# A nanobody for an acidic face of a RelE/ParE toxin

How do you grip a protein surface on which carboxylates lie right beside greasy side chains? Cover the hydrophobic ones, and you risk taking water away from the acids without offering them a partner. That was the problem posed by our target, a type II toxin-antitoxin system RelE/ParE family toxin from Sphingomonadales.

The target sequence: MTKFRLTPEVDSDLEDIADYIIRDNPERALSFVDEVVAKFRVIGERPESFPLVEGLPWPLRSALHGNYRILFEIIDDLPHILRVIHGARDIDSLF

The starting nanobody: QVQLQESGGGLVQAGGSLRLSCAASGRTFGVVAYGWFRQAPGTEREFVAAIFKLGGSTYYADSVKGRFTISIDKAKNTVYLQMNSLKPEDTAVYYCAAYSVDPDLPESRYWGQGTQVTVSS

Here is the predicted structure of the unmutated complex.
């Protein structure tokens, strides 16, 4: 059962993060993908359990995974995963 | 489902070369990365190499850097591992893995059945 949608930017975000992680642990790049997809499924099951991002005029939500944030919005009761970014990154620069 | 079929294994002399292939089929559109792993008798499965499909970034275990090259033919959905300068220590069953973000799949990671590589001294 499909519980979420992805934007095309997620694929490039995952590769960019893998490039950042890989320094001393190349296998971690692949295990990171597993972990993030598991988190996508949690978002799909309980999307409204994740907080709204403060200070935005529209309802963007954020789920934490380690030092990374998964940004999504709920459209017609279906979460759409928009980006996966490092937690220090300025959200305004993405939109 | 993502199905993976490895081929190209066999017996080779030390210093020789082999090229492994992994044909992917089924719901492959959502696959973001492929990997090669290996397992020798009495050991845990270990990472060998990875490739990301979109940008083509590649990663290697230290033990194979400079000797092995991972590549992908996107048109054929086939991943390759070119193994040069083979050593007896490279003897193992080699497994292909696919990593998918497809929301319609029950799993994110899929494995092939493996192909045996034996390097004689």
């Amino acid at each position: 059962m499909t519980k979420f949608r992805l934007t095309p930017e997620v694929d490039s975000d995952l590769e960019d993060i893998a490039d950042y992680i890989i320094r001393d642990n190349p296998e971690r790049a692949l295990s990171f993908v597993d972990e993030v997809v598991a988190k996508f499924r949690v978002i799909g099951e309980r999307p409204e359990s994740f907080p709204l991002v403060e200070g935005l005029p529209w309802p963007l939500r954020s789920a934490l995974h380690g030092n990374y944030r998964i940004l999504f919005e709920i459209i017609d009761d279906l979460p759409h995963i928009l980006r996966v970014i490092h937690g220090a990154r300025d959200i305004d620069s993405l939109f | 489902q993502v199905q993976l079929q490895e081929s190209g294994g066999g017996l080779v002399q030390a210093g020789g070369s082999l090229r492994l292939s992994c044909a992917a089929s089924g719901r492959t559109f959502g696959v973001v990365a492929y990997g090669w792993f290996r397992q020798a008798p009495g050991t845990e499965r270990e990472f060998v190499a990875a490739i990301f499909k979109l940008g083509g970034s590649t990663y290697y275990a230290d033990s194979v850097k400079g000797r092995f090259t991972i590549s992908i033919d996107k048109a054929k959905n086939t991943v390759y591992l070119q193994m040069n300068s083979l050593k007896p220590e490279d003897t193992a069953v080699y497994y292909c893995a696919a990593y998918s973000v497809d929301p319609d799949l029950p799993e994110s990671r899929y494995w092939g059945q493996g192909t045996q590589v034996t390097v004689s001294s």

Residues are numbered sequentially along each chain, without an antibody numbering scheme. Every structure and binding outcome here came from a computational prediction, and none was measured.

The site was mostly helical. At the start, the binder's CDR2 faced the target's Glu15 and Asp19, its framework covered Leu30, and its CDR3 reached from Asp34 and Arg41 to the N-terminal segment. Each mutant was made from the best design so far, the incumbent, and compared with it.

## CDR3 and the N-terminal end of the target

The first mutant changed the binder's Pro103 to Ala, and it scored below the starting design. Proline had rested against the target's Thr2 and Phe4, whereas alanine reached only Phe4. In the framework, Phe37 also lost touch with the target's Glu27. The ring may have supplied both contact surface and loop stiffness, and it stayed.

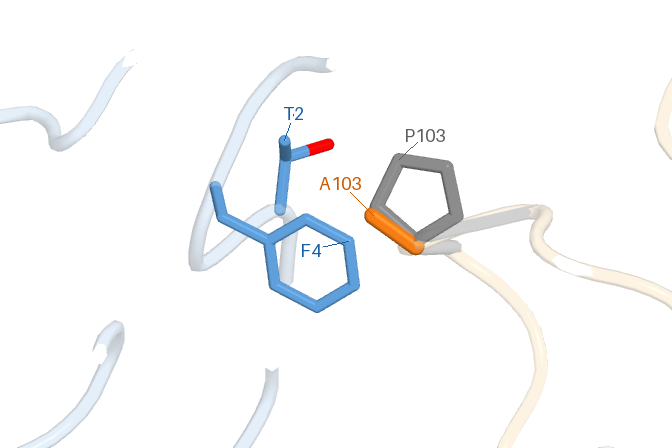
Pro103 to Ala beside the target's Thr2 and Phe4, with the old side chain gray, the new one orange and target residues blue. Each close-up shows one of several predicted models, with close polar atoms joined by dashes; only those that persist from model to model count as bonds in the text.

Mutating nearby Val101 to Thr was expected to enhance affinity. Valine had touched the target's Leu6 and Val37. Threonine, similar in shape but bearing a hydroxyl, gave up Leu6, kept Val37 and hydrogen-bonded to Asp11, which the binder's Val32 now touched too. Serving an acid and a hydrophobic neighbor at once plausibly explained the gain, and this mutant became the incumbent.

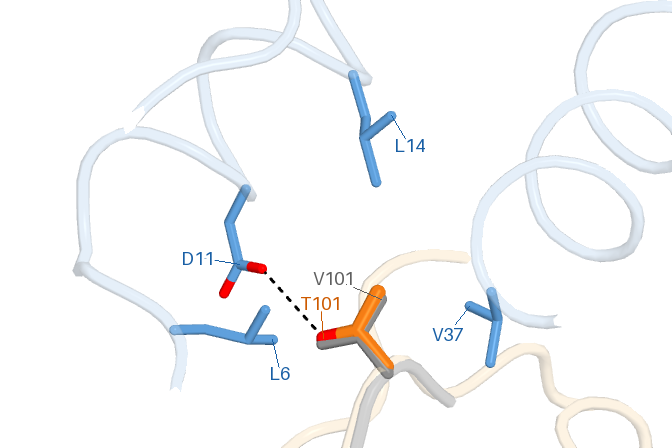
Val101 to Thr among the target's Leu6, Asp11, Leu14 and Val37.

## Around the central helices

In CDR1, Gly35 to Tyr scored far below the incumbent. Glycine had only grazed the target's Leu30, and with tyrosine the complex could not be placed reliably. There were thus no new contacts to read, though a lack of room for the ring was a reasonable guess. We kept glycine.

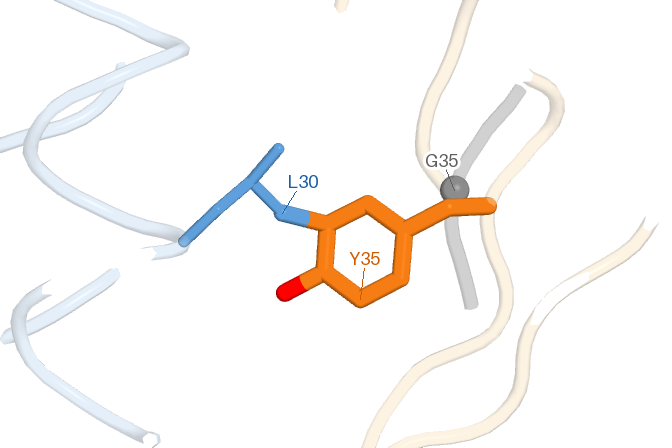
Gly35 to Tyr near the target's Leu30.

The next mutant paired Lys53 to Val with Gly55 to Arg in CDR2, and it scored above the incumbent. Neither residue at position 53 held a consistent contact. Arg55 preserved glycine's backbone hydrogen bond to the target's Glu15, lay along that residue, hydrogen-bonded to Ser12 and formed salt bridges with Asp16 and Asp19. Elsewhere, the binder's Glu107 gained a backbone hydrogen bond to Arg41, while Val32 let go of Asp11. A cation among acids made chemical sense, but the mutations were not tested separately. Both were carried forward.

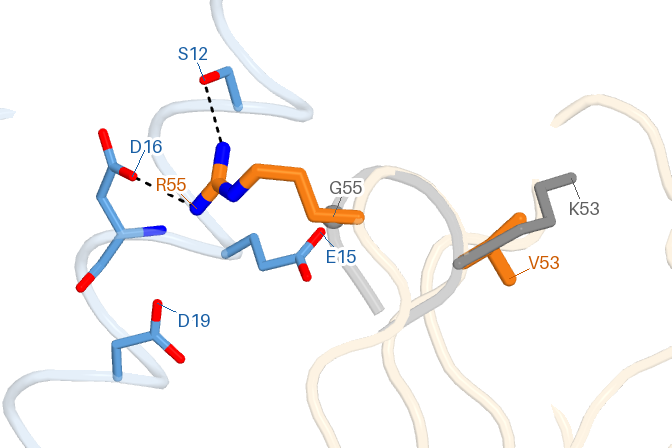
Gly55 to Arg and Lys53 to Val, with the target's Ser12, Glu15, Asp16 and Asp19.

Back in CDR3, Tyr99 to His scored level with the incumbent. Tyrosine had lain across the target's Leu30, Val33 and Asp34. Histidine kept Leu30, lost Val33 and hydrogen-bonded to Asp34, apparently an even trade, so tyrosine remained.

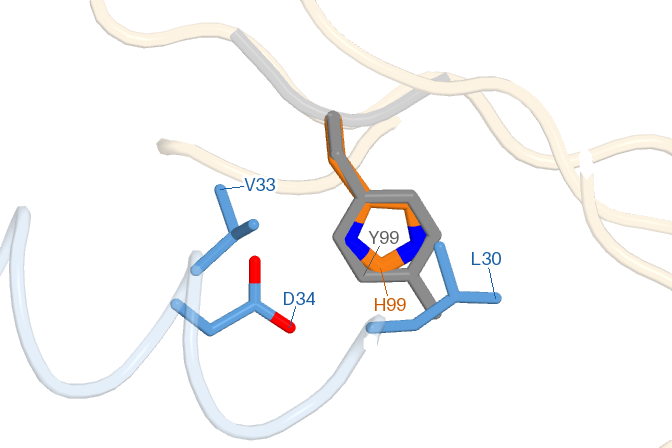
Tyr99 to His against the target's Leu30, Val33 and Asp34.

## CDR2 along the acidic helix

Changing the binder's Tyr59 to Gly was expected to enhance affinity. Tyrosine had hydrogen-bonded to the target's Asp19 and leaned on it and Ile22, while glycine merely brushed Ile22 and Pro26. But look at the neighbors: the binder's Phe52 now reached Ile22, and Leu54 gained a backbone hydrogen bond to Glu15 while losing Asp11. Removing the ring may have let the loop settle better against the helix. This became the new incumbent.

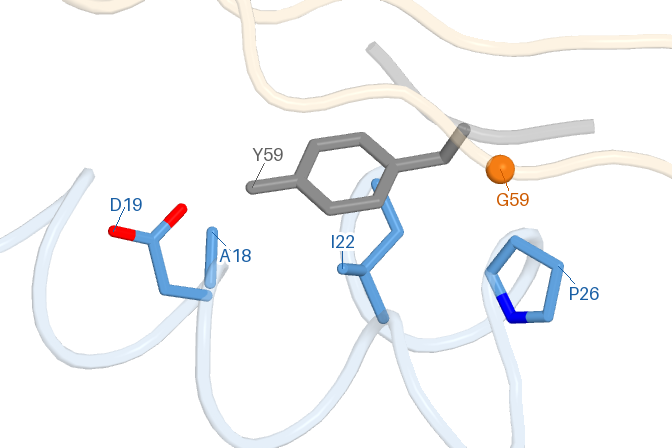
Tyr59 to Gly near the target's Ala18, Asp19, Ile22 and Pro26.

With Arg55 to Lys, expected affinity hardly moved. Lysine retained the contacts with the target's Glu15 and the salt bridge to Asp16, but lost Ser12 and Asp19. Perhaps positive charge mattered more than arginine's fuller network. Arginine stayed.

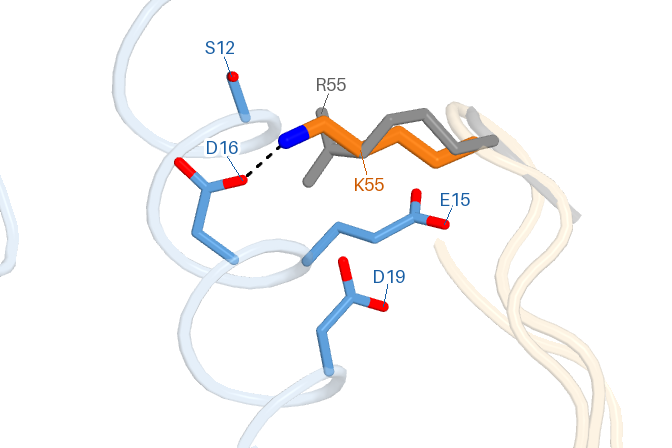
Arg55 to Lys facing the target's Ser12, Glu15, Asp16 and Asp19.

Val53 to Phe also scored alongside the incumbent. Both side chains only skimmed the target's Glu15, so the larger one found nothing more to hold, and valine was kept.

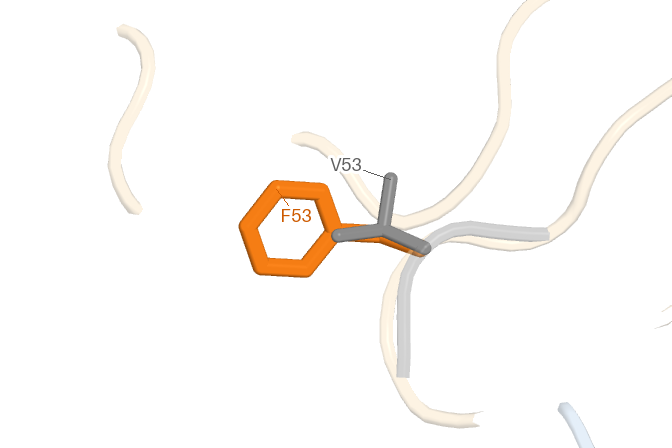
Val53 to Phe, with no target residue close enough to be drawn.

Replacing Phe52 with Leu left expected affinity about the same. Phenylalanine had spanned the target's Glu15, Ala18, Ile22, Ala29, Leu30 and Val33, whereas leucine touched Ala18, Asp19 and Ile22. The binder's Val32 picked up Glu15 and Arg55 lay against Asp19, while Leu54 lost Ser12. Those shifts did not clearly explain why so much lost contact cost so little. Phenylalanine remained.

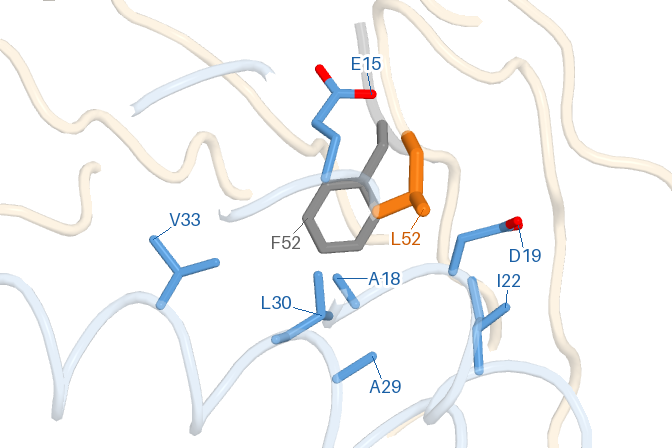
Phe52 to Leu amid the target's Glu15, Ala18, Asp19, Ile22, Ala29, Leu30 and Val33.

Gly56 to Lys scored neither above nor below the incumbent. Glycine's backbone hydrogen bond to the target's Glu15 disappeared, and lysine made only glancing contact, with no salt bridge. Simply being near an acid seemed to earn a cation nothing, and we kept glycine.

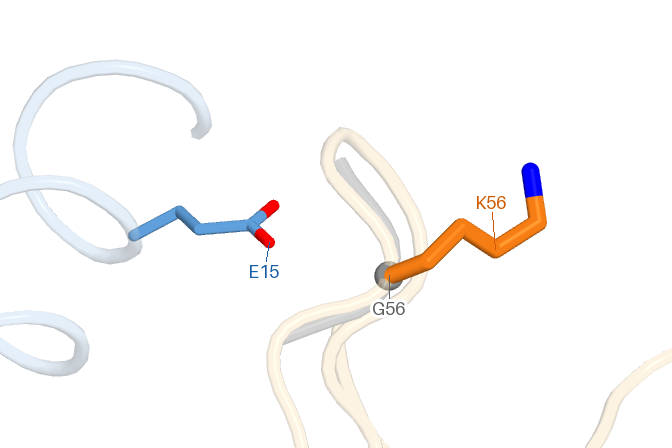
Gly56 to Lys beside the target's Glu15.

Combining Leu54 to Arg with Gly59 to Tyr was expected to reduce affinity sharply. Arg54 added a hydrogen bond to the target's Ser12 but lost the backbone bond to Glu15. Tyr59 hydrogen-bonded to Asp19 and the backbone of Ala18 and reached Pro26, while the binder's Phe52 lost Ile22. This looked like a reversal of the earlier settling, though Arg54 could have shared the blame. Neither mutation was retained.

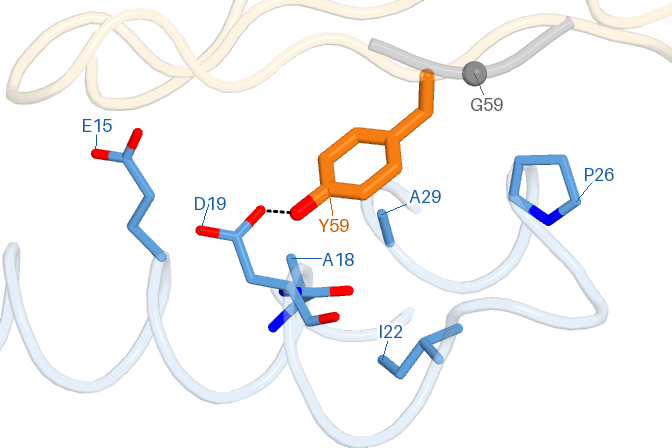
Gly59 to Tyr among the target's Glu15, Ala18, Asp19, Ile22, Pro26 and Ala29.

## Across the three loops

A mutant with Gly59 to Asp and Tyr99 to Phe scored below the incumbent. Asp59 pressed against the target's Ile22 and Pro26, nonpolar company for a carboxylate, and Phe99 kept Leu30 and Asp34 but lost Val33. The binder's Val32, Phe47 and Phe52 lost Val33, Pro26 and Ile22, respectively. Either mutation could have been responsible, and both were dropped.

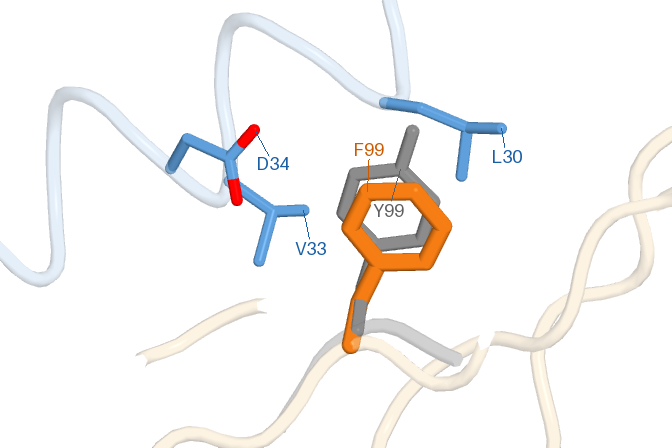
Tyr99 to Phe against the target's Leu30, Val33 and Asp34.

Pro103 to Ala together with Asp104 to Asn produced no clear change in expected affinity. Alanine again touched the target's Phe4 without Thr2, and asparagine preserved aspartate's hydrogen bond to Thr2. The contacts did not explain why alanine was tolerated this time, in a design that had also changed elsewhere. The incumbent stood.

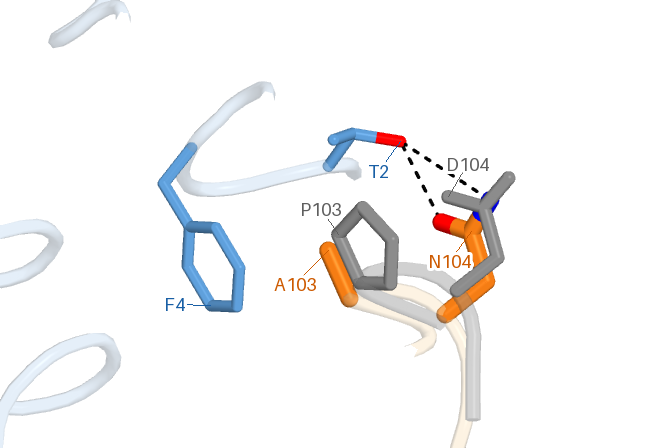
Pro103 to Ala and Asp104 to Asn beside the target's Thr2 and Phe4.

Enlarging Phe52 to Trp scored on a par with the incumbent. Tryptophan covered the same target residues except Val33, and the binder's Leu54 regained Asp11. The position seemed tolerant of different hydrophobic sizes, and phenylalanine stayed.

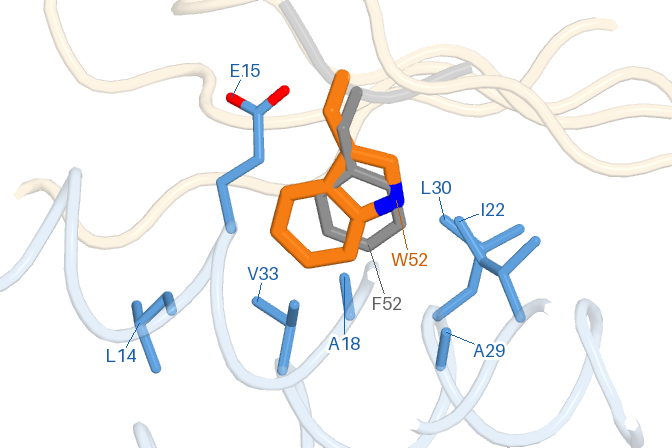
Phe52 to Trp amid the target's Leu14, Glu15, Ala18, Ile22, Ala29, Leu30 and Val33.

The mutation Gly35 to Arg was expected to reduce affinity. Arginine made fuller contact with the target's Leu30, but the binder's Phe37 and Phe47 both lost that leucine, and Tyr99 lost Val33. As with tyrosine, bulk here probably crowded the interface, so glycine remained.

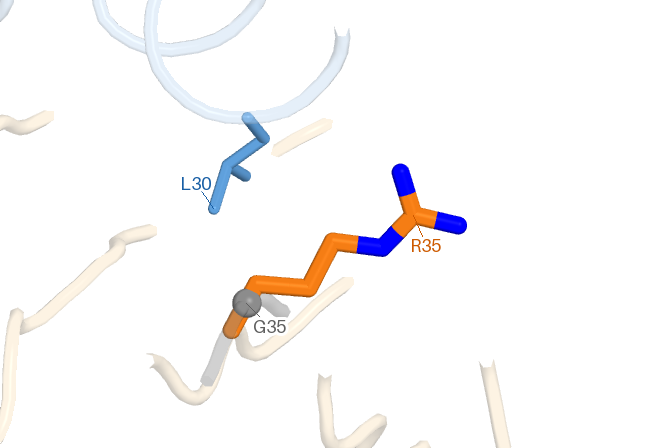
Gly35 to Arg near the target's Leu30.

For Ser57 to Gly, the mutant scored much like the incumbent. Serine had hydrogen-bonded to the target's Glu15 and Asp19, while glycine just skirted them and Ile22. Those bonds may have been worth little more than bonds to water. Serine was kept.

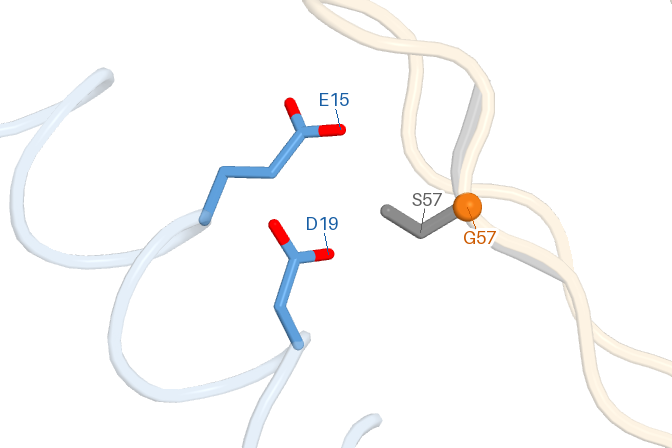
Ser57 to Gly beside the target's Glu15 and Asp19.

## The whole interface

The best design carried Lys53 to Val, Gly55 to Arg, Tyr59 to Gly and Val101 to Thr. It scored far above the start, with a confidently predicted interface.

Its sequence: QVQLQESGGGLVQAGGSLRLSCAASGRTFGVVAYGWFRQAPGTEREFVAAIFVLRGSTGYADSVKGRFTISIDKAKNTVYLQMNSLKPEDTAVYYCAAYSTDPDLPESRYWGQGTQVTVSS

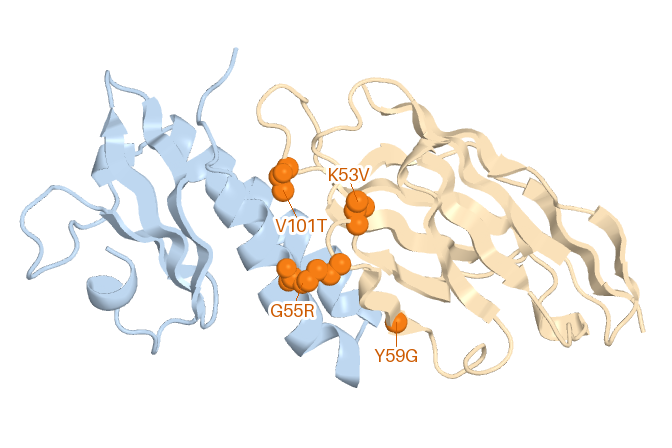
The final complex, with the target pale blue, the binder pale orange and side chains that differ from the start as orange spheres.

So what did this target want? The predictions favored hydrophobic cover for its Leu30 and neighboring helical residues, supplied by the binder's Phe37, Phe47, Ala50, Tyr99 and Phe52, with leucine or tryptophan also accepted at 52 and histidine at 99. For the acids, they favored a hydroxyl at binder position 101 facing Asp11, and designs with arginine or lysine at 55 facing Asp16. The CDR2 backbone held Glu15, and Ser108 and Arg109 held Asp34, although those last residues were never varied. Proline was the safer choice at 103.

The predictions also favored empty space, with glycine at binder positions 35 and 59. The thing to avoid was a side chain there that made contacts of its own while costing its neighbors their hold on the target's Leu30 or Ile22.